The target is a putative beta-lactamase-inhibitor-like, PepSY-like domain-containing protein from Mesonia, and the sequence here may be one domain of it. The binder is an 86-residue minibinder that makes its contacts through two helices. Nobody has measured binding: the structures and the outcomes alike are computed by a structure prediction model.

Target sequence: MMRKWIILGILTLSAVLVGQAQENLDKLPTKALEIVKVNYAGHEIDKVNADPNSGEDSYQVKFKNGTKIDFNEKGEPTQISGEEKVPYDLIPEKMKFFLENRYQDDYVTDWKMDDDGHQIEMKSGAELVFDSDGNFLRNKDL

Starting design: VSLEEQLKIVEEMIEQLEQRLQEIIEEFRRYRRRRREIAESGDGDNIEEYLQIIEEMKNLSQQIYEINQQLFALFVLRNELRKELA

Backbone model:
């Protein structure tokens, strides 16, 4: 019974990554699903949580490599965390330009974003704060 | 002044600002450590020094912000000069 359930769960997850599935992935807003398919193709999904009553963190996708993405009820990302490099296509151009010039041997592993701006953590451990327009404000501890 | 000379000047300004930024950050961290030591002492007799440190840290934070704004403008200019010279 348990082994049969695990096999079905794996197959369903794989089907959604290639096409549409009936699992928790079909509960994601279209925008969130598109972000996962475009930016995290080839990453194996561990689990999807959907809690539409939690407000800003209504959905979460966790990958087997430990990367985790939280989405609001509209499917907009609110947090990405883990050890992997955050795909540069997700990062606003102004922030990306600053990071490439000031932190060129580093990369983003954690990113919290909301209407007030952005807070990121780099692989080096640097914690950086940007405003909503992508202007660098400060290192968090400075 | 040639584009190559302009690029060299911009790169020198970036280097000088990055060095100054590092020095200000180190000074900020030194004040932060002293503030923590005063707070952990539990005496409260160092309130004047504590308040002075808070004011100095605010000044250093403002300088860090301003230098990073200057660096961003120089990064834009450096990028444009490199494109013209490529």
């Amino acid at each position: 019974m348990m082994r049969k359930w695990i096999i079905l769960g794996i197959l369903t997850l794989s089907a959604v990554l290639v096409g549409q599935a009936q699992e928790n992935l079909d509960k994601l807003p279209t925008k969130a699903l598109e972000i996962v398919k475009v930016n995290y193709a080839g990453h194996e999904i561990d689990k999807v949580n959907a809690d539409p009553n939690s407000g800003e963190d209504s959905y979460q996708v966790k990958f087997k490599n430990g990367t985790k993405i939280d989405f609001n009820e509209k499917g907009e990302p609110t947090q990405i965390s883990g050890e992997e490099k955050v795909p540069y296509d997700l990062i606003p151009e102004k922030m990306k330009f600053f990071l490439e010039n000031r932190y060129q041997d580093d990369y983003v592993t954690d990113w919290k974003m909301d209407d007030d701006g952005h807070q990121i953590e780099m692989k080096s451990g640097a914690e950086l704060v940007f405003d909503s327009d992508g202007n660098f404000l400060r290192n968090k501890d400075l | 002044v040639s584009l190559e000379e302009q690029l060299k000047i911009v790169e020198e300004m970036i280097e000088q600002l990055e060095q100054r930024l590092q020095e200000i950050i180190e000074e900020f961290r030194r004040y932060r450590r002293r503030r923590r030591e005063i707070a952990e002492s539990g005496d409260g007799d160092n309130i004047e020094e504590y308040l002075q440190i808070i004011e100095e840290m605010k000044n250093l934070s403002q300088q860090i912000y301003e230098i990073n704004q200057q660096l961003f403008a120089l990064f834009v200019l450096r990028n444009e000069l490199r494109k013209e010279l490529a």

The starting design sits on a mostly greasy patch with charges around it. In the target, one helix supplies K94, F97, F98, N101 and R102, a strand supplies L137, R138 and N139, and the nearby loops supply N135, F136, D141 and L142. From the binder's helix 1, I25 and F28 pack on L142, while the R32 side chain hydrogen-bonds to the backbone of D141. From helix 2, F72, F75, V76 and N79 cover F97 and its neighbors, R78 hydrogen-bonds to N101, and I64, Y65 and N68 reach L142, L137 and F136. The side chains of S61 and Q69 hydrogen-bond to the backbones of L142 and F136.

Each mutant below is compared with the baseline, meaning the best design at that point. Replacements are carried forward only when the mutant beats it.

## Mutant 1: R29M and L71A

Both replacements fall on residues at the edge of the contact area. Binder R29, on helix 1, lightly touches target L142, and L71, on helix 2, grazes R102. The pair is predicted to be strongly deleterious, so the baseline stands. The model does not settle on a placement for this mutant, which leaves no new contacts to read. Losing the positive charge at 29 and the bulk at 71 may both matter, but they can't be separated here.

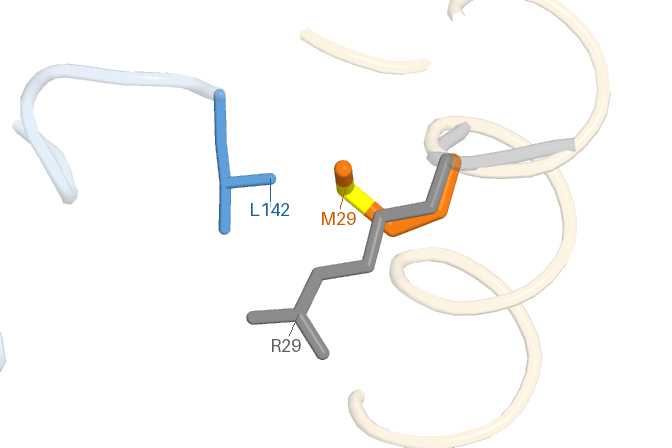
The R29M replacement laid onto the earlier design's pose, with the old side chain in gray, the new one in orange and target L142 in blue. Only one of the repeated predictions is pictured each time, with dashes for its possible hydrogen bonds; the description keeps to bonds found in a majority of the models.

## Mutant 2: I25L and F75Q

I25 packs on target L142 from helix 1. F75, on helix 2, packs on F97, N101 and R102. Swapping in leucine and glutamine is predicted to be strongly deleterious, and neither replacement is kept. Again there is no trustworthy pose to inspect. Leucine is a close relative of isoleucine, so the likelier problem is glutamine, a polar side chain where an aromatic one had covered F97. That is an inference, since the two changes arrive together.

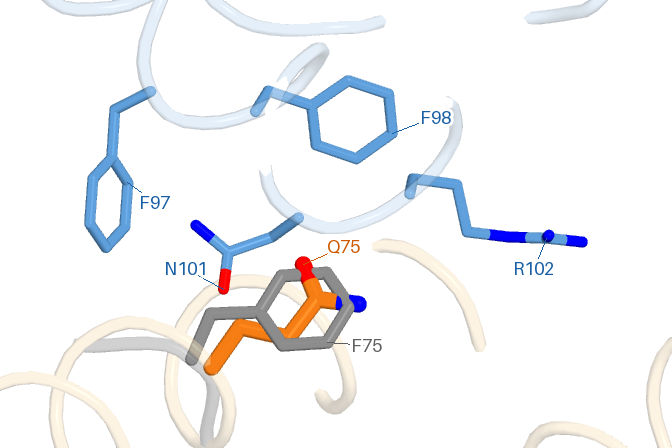
F75Q laid onto the earlier design's pose, with target residues F97, F98, N101 and R102.

## Mutant 3: F28W and F75Q

Here the glutamine at 75 returns, this time beside a larger aromatic at 28, where the baseline phenylalanine packs on target L142. How does the mutant fare? It is predicted to be strongly deleterious, and the baseline is unchanged. The model offers no reliable placement. The result is consistent with F97 needing a greasy partner at 75, although F28W could also contribute.

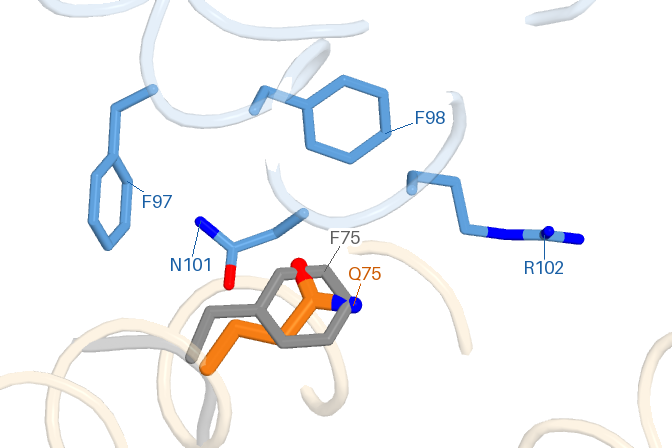
F75Q, from the mutant that also carries F28W, laid onto the earlier design's pose near target F97, F98, N101 and R102.

## Mutant 4: F28A

This single replacement cuts the helix 1 phenylalanine that packs on target L142 down to a methyl group. It is predicted to be beneficial, and A28 becomes part of the baseline. The alanine still packs on L142. Elsewhere, I64 now packs on F136 and N68 on F98, while S61 loses its hydrogen bond to the backbone of L142. A plausible reading is that the smaller side chain leaves room for neighboring residues to settle against the target.

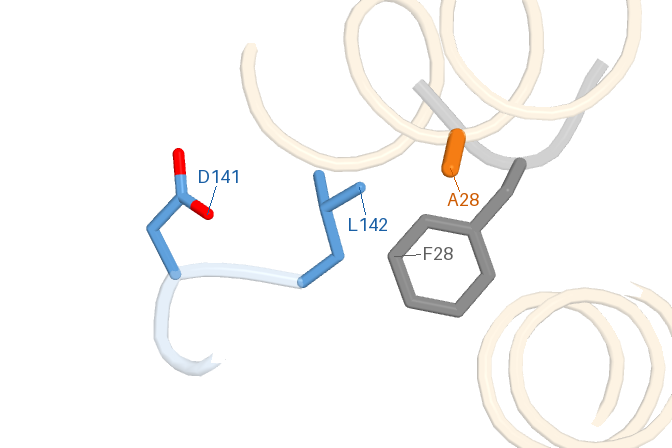
The F28A replacement beside target D141 and L142.

## Mutant 5: E18H and R32N

Both residues are on helix 1 and touch the target only lightly in the current baseline: E18 near N101 and R102, R32 near D141 and L142. Replacing them with histidine and asparagine is predicted to be strongly deleterious, so E18 and R32 stay. No dependable pose emerges. Charge offers a simple explanation, because the mutant removes an acid near the basic R102 and a base near the acidic D141. Which loss matters more is unresolved.

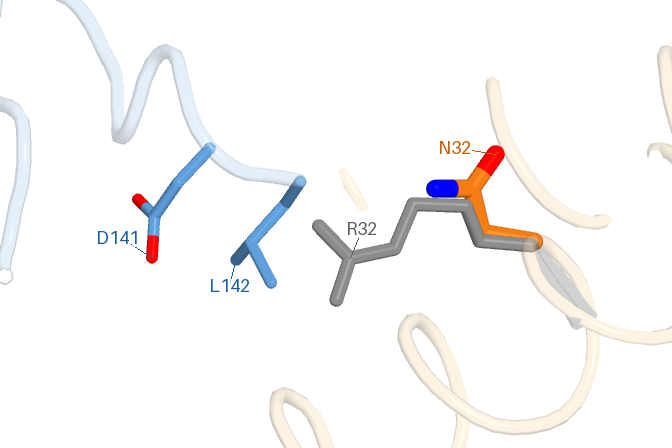
The R32N replacement near target D141 and L142.

## Mutant 6: A28R and F72L

A28 packs on target L142, and F72, on helix 2, packs on K94, F97 and F98. The mutant puts a long charged side chain at the first position and a smaller, non-aromatic one at the second. The prediction is strongly deleterious, and both replacements are dropped. With no confident placement, the contacts can't say which is to blame. Either a charge against L142 or a lost aromatic face against F97 and F98 could plausibly hurt.

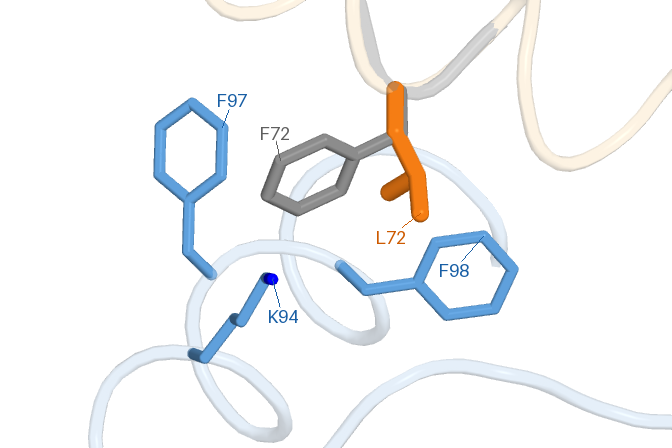
F72L laid onto the earlier design's pose, with target K94, F97 and F98.

## Mutant 7: A28R

This mutant isolates the arginine at 28, where the baseline alanine packs on target L142. On its own, the replacement is predicted to be strongly deleterious, and A28 remains. The model again finds no placement it trusts. Arginine is long and charged, a poor match for a greasy leucine in a spot where a small side chain does well. A28R is therefore enough by itself to account for a result like the previous one, though F72L is not cleared.

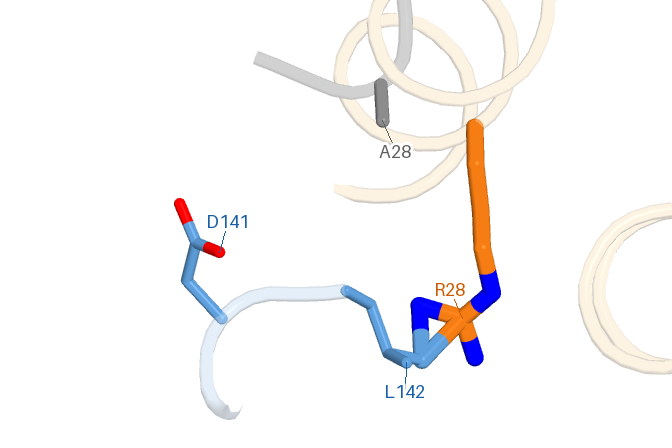
The A28R replacement near target D141 and L142.

## Mutant 8: R32H and Q69L

R32 lightly touches target D141 and L142, and Q69, on helix 2, grazes F136. Together, histidine and leucine are predicted to be strongly deleterious, leaving the baseline as it is. This time there are contacts to read. H32 hydrogen-bonds to the backbone of D141 and L21 gains packing on R102, but L69 has no steady contact and I64 no longer packs on F136. Histidine carries less positive charge than arginine at neutral pH, so it may answer the acidic D141 less well.

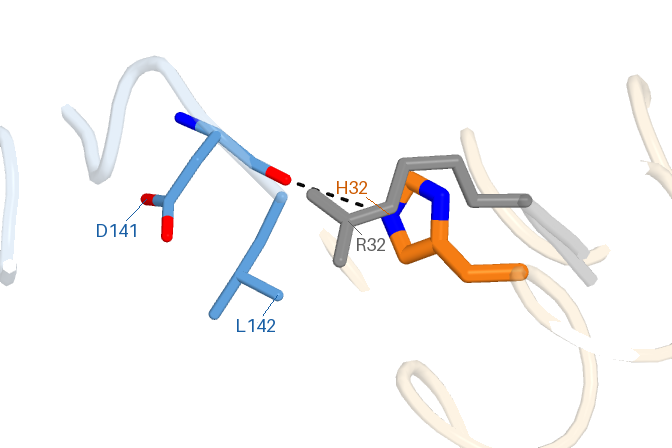
The R32H replacement near target D141 and L142.

## Mutant 9: I64A and V76L

Two greasy helix 2 residues change size here. I64 packs on target F136, and V76 packs on F97. The mutant is predicted to be strongly deleterious, and the baseline keeps both originals. L76 still packs on F97, and F75 gains packing on F98. A64, however, only brushes L142, while A28 and N68 lose their packing on L142 and F98. Alanine is probably too small to fill the space at 64, though V76L is not tested alone.

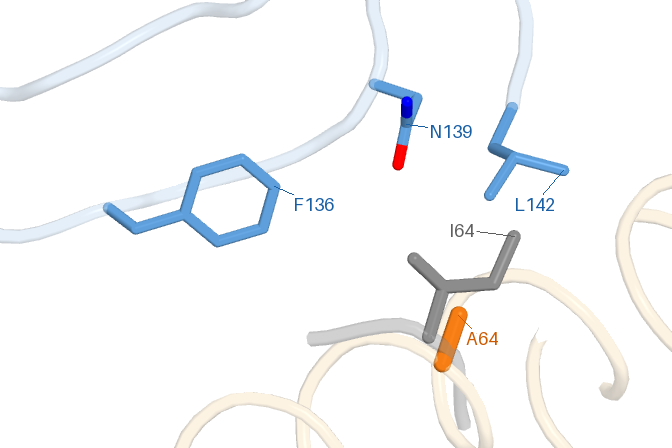
The I64A replacement near target F136, N139 and L142.

## Mutant 10: A28V and M57Y

Valine adds a little bulk at 28, which packs on target L142, and tyrosine replaces M57, a helix 2 residue that lightly touches the same leucine. The combination is predicted to be deleterious, so neither is adopted. Yet V28 still packs on L142, and Y57 both packs there and hydrogen-bonds to its backbone. The visible loss is I64's packing on F136. The gained contacts don't explain the outcome. Crowding around L142 is possible, but only a guess.

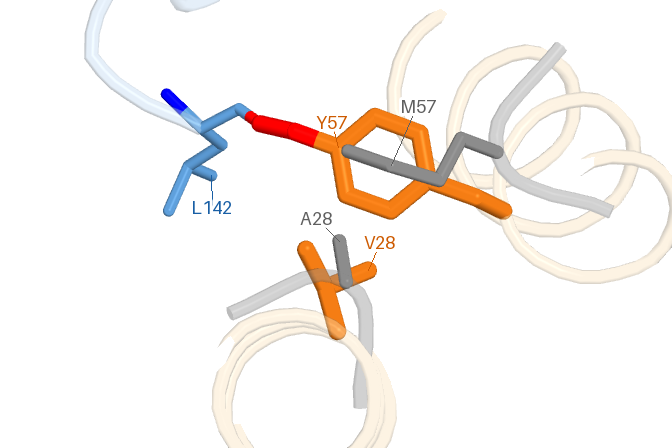
The M57Y and A28V replacements around target L142.

## Mutant 11: S61R and N79F

Both positions are on helix 2. S61 barely reaches target R138, and N79 packs on F97. Replacing them with arginine and phenylalanine is predicted to be beneficial, and both join the baseline. R61 hydrogen-bonds to the backbone of L142, F79 packs on F97, and R29 forms a salt bridge with D141, while I64 loses its packing on F136. An aromatic side chain suits F97 better than a polar amide does, which may be part of the gain. The split between the two replacements is unknown.

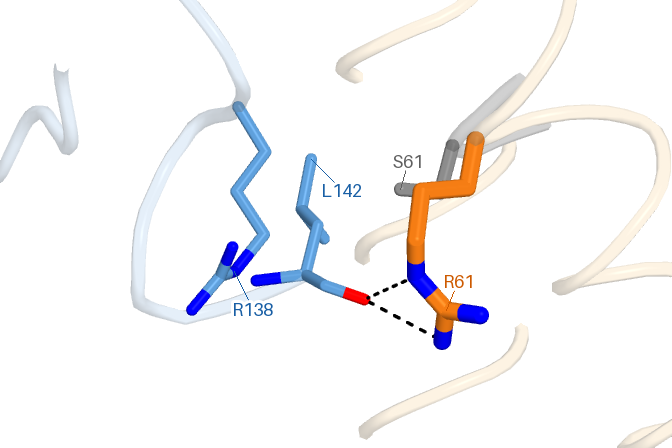
The S61R replacement near target R138 and L142.

## Mutant 12: R32Y and F72L

In the current baseline, R32 packs on target D141, forms a salt bridge with it and hydrogen-bonds to its backbone. F72 packs on K94, F97 and F98. Changing them to tyrosine and leucine is predicted to be strongly deleterious, and both are rejected. Y32 finds no steady partner, L72 keeps only F97, and the contacts of A28 with L142 and R29 with D141 disappear. Tyrosine has no positive charge to offer D141, a likely contributor alongside the narrower reach of L72.

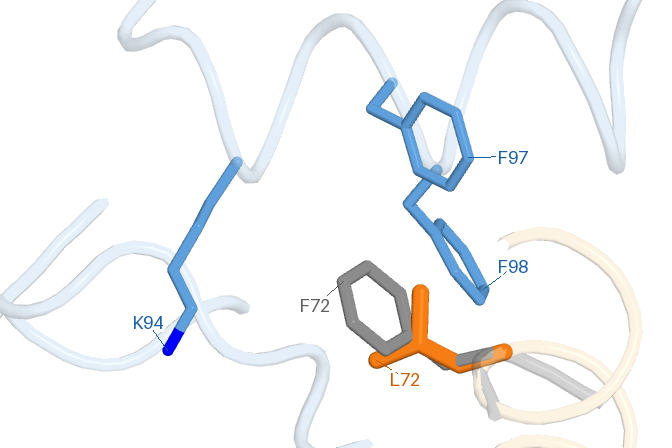
The F72L replacement against target K94, F97 and F98.

## Mutant 13: E18D and N68Y

E18 sits lightly against target N101 and R102, and N68 packs on F98 and F136. The mutant shortens the acid and enlarges residue 68. It is predicted to be deleterious, so the baseline holds. On paper the contacts look richer: D18 forms a salt bridge with R102, and Y68 keeps both phenylalanines and hydrogen-bonds to Y103. Against that, R29 loses its salt bridge with D141. That loss may count, but the contacts don't settle the matter.

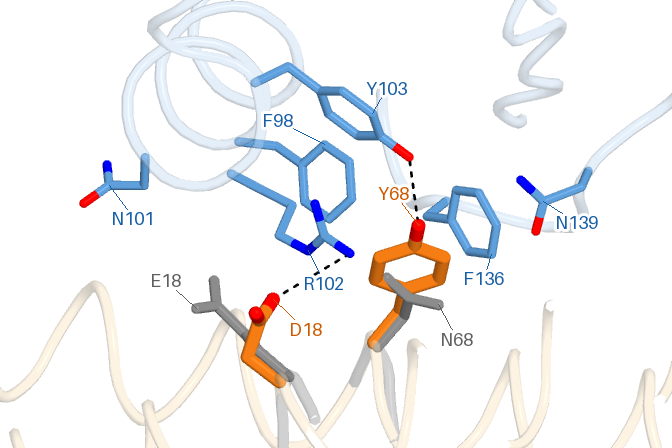
The N68Y and E18D replacements with target F98, N101, R102, Y103, F136 and N139.

## Mutant 14: I64V

Only one side chain changes, and only by one carbon. I64 lightly touches target F136, N139 and L142 in this baseline. The valine is predicted to be deleterious, and isoleucine stays. V64 does pack on L142, but A28 no longer does. The shorter side chain probably fills this greasy spot less completely, which fits the result for alanine here too.

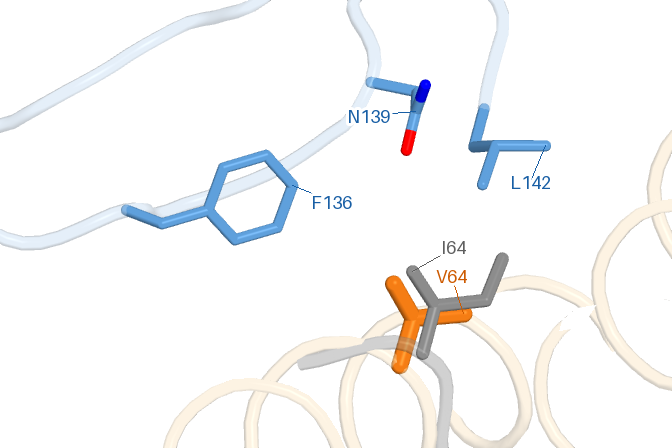
The I64V replacement near target F136, N139 and L142.

## Mutant 15: N68D and L71V

N68 packs on target F98 and F136, while L71 just reaches R102. Aspartate and valine at these positions are predicted to be strongly deleterious, and the baseline is retained. D68 gains a salt bridge with R102 and still packs on F136, but not on F98. Y65 also lets go of L137, and Q69 loses its hydrogen bond to the backbone of F136. A negative charge beside two phenylalanines is probably costly, even with an arginine nearby. L71V may add to the damage.

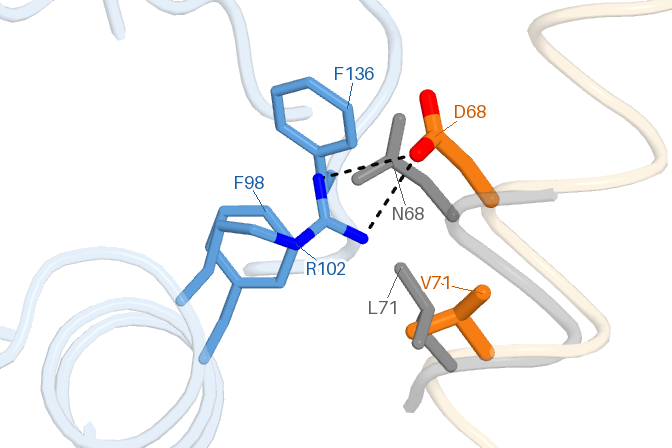
The N68D and L71V replacements with target F98, R102 and F136.

## Mutant 16: R29N

R29 forms a salt bridge with target D141 in the baseline, and this mutant tests asparagine there alone. The replacement is predicted to be deleterious, so R29 is kept. N29 merely brushes L142, and the salt bridge is gone. Asparagine is shorter and uncharged, so it can't replace that attraction to an acidic residue.

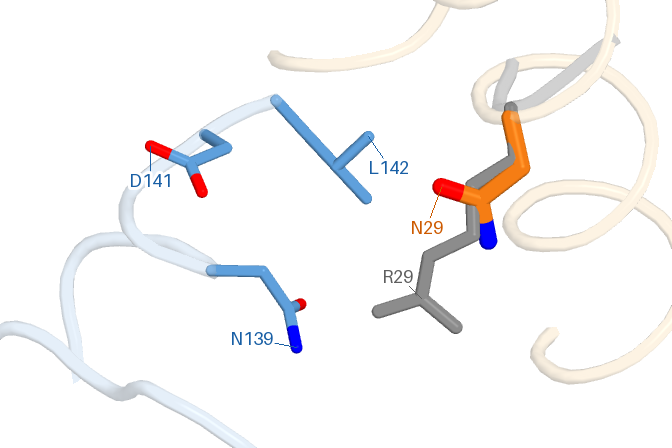
The R29N replacement near target N139, D141 and L142.

## Mutant 17: E18D and N68A

The shorter acid at 18 reappears, now with alanine at 68 in place of the asparagine that packs on target F98 and F136. This pair is predicted to be beneficial, and both replacements enter the baseline. D18 forms a salt bridge with R102, and A68 still packs on both phenylalanines. L21 gains R102, I64 gains F136 and R138, and Q69 loses its backbone hydrogen bond to F136. Since mutant 13 also carries E18D, the contrast points to residue 68, where a small, nonpolar side chain seems to suit the phenylalanines better than tyrosine.

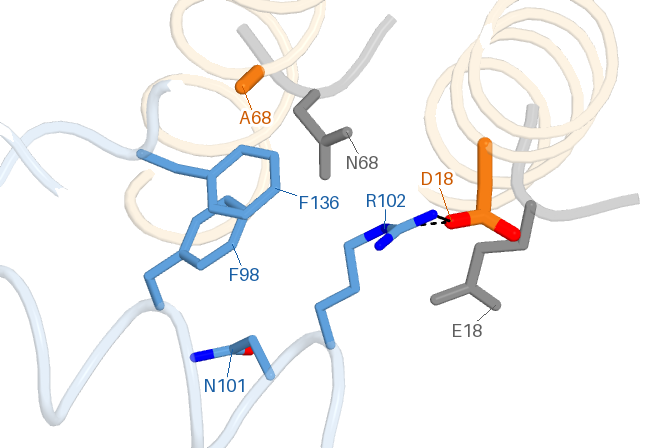
The N68A and E18D replacements with target F98, N101, R102 and F136.

## Mutant 18: I64L and F72W

I64 packs on target F136 and R138, and F72 on K94, F97 and F98. Leucine and tryptophan are both greasy, so polarity barely changes. Even so, the mutant is predicted to be strongly deleterious, and the baseline remains. L64 keeps R138 but loses F136, W72 keeps K94 and F98 but loses F97, and A68 loses F98. Shape is the likely issue, with the larger tryptophan fitting less well, although I64L may share the blame.

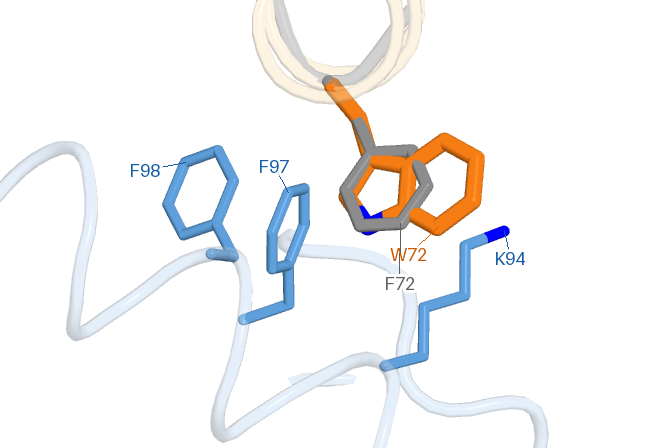
The F72W replacement against target K94, F97 and F98.

## The final design

The best design is the one from mutant 17, carrying E18D, F28A, S61R, N68A and N79F. It is predicted to be far better than the start, with a confidently modelled interface.

Final design: VSLEEQLKIVEEMIEQLDQRLQEIIEEARRYRRRRREIAESGDGDNIEEYLQIIEEMKNLRQQIYEIAQQLFALFVLRFELRKELA

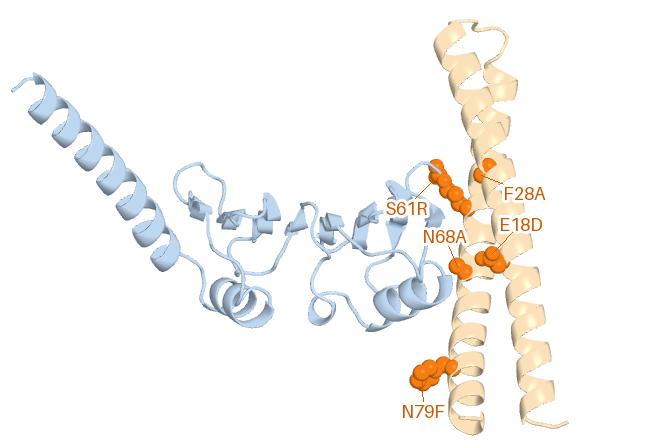
The whole final complex, with the target in pale blue, the binder in pale orange and the side chains that differ from the start as orange spheres.

## What this target wants from a binder

The predictions favor a greasy helix 2 face against the target's F97 and F98. Phenylalanine at 72 is the best option tried, with leucine and tryptophan both appearing only in strongly deleterious mutants. Phenylalanine at 75 also looks important, since glutamine fails twice, though always with a partner. V76 and F79 complete the cover on F97.

Around F136 and L142, size matters. Position 64 favors isoleucine: valine alone is worse, and alanine and leucine fail in company. Position 28 favors alanine, with arginine clearly unsuitable by itself. Position 68 also favors alanine over tyrosine, and aspartate fares badly alongside L71V.

At the rim, charge should complement the target. Arginine at 29 and 32 faces the acidic D141. R29N alone is deleterious, and asparagine, histidine and tyrosine at 32 all fail, each in a pair. An acid at 18 suits R102, but whether aspartate beats glutamate is not isolated. R61 is less tidy: it hydrogen-bonds to the backbone of L142 while sitting near the like-charged R138, and its benefit is tied to N79F.

What to avoid, then, is charge against the greasy residues, polar side chains opposite F97, and extra bulk where alanine already fits. A new contact is not proof of a better design either, as several losing mutants gain one.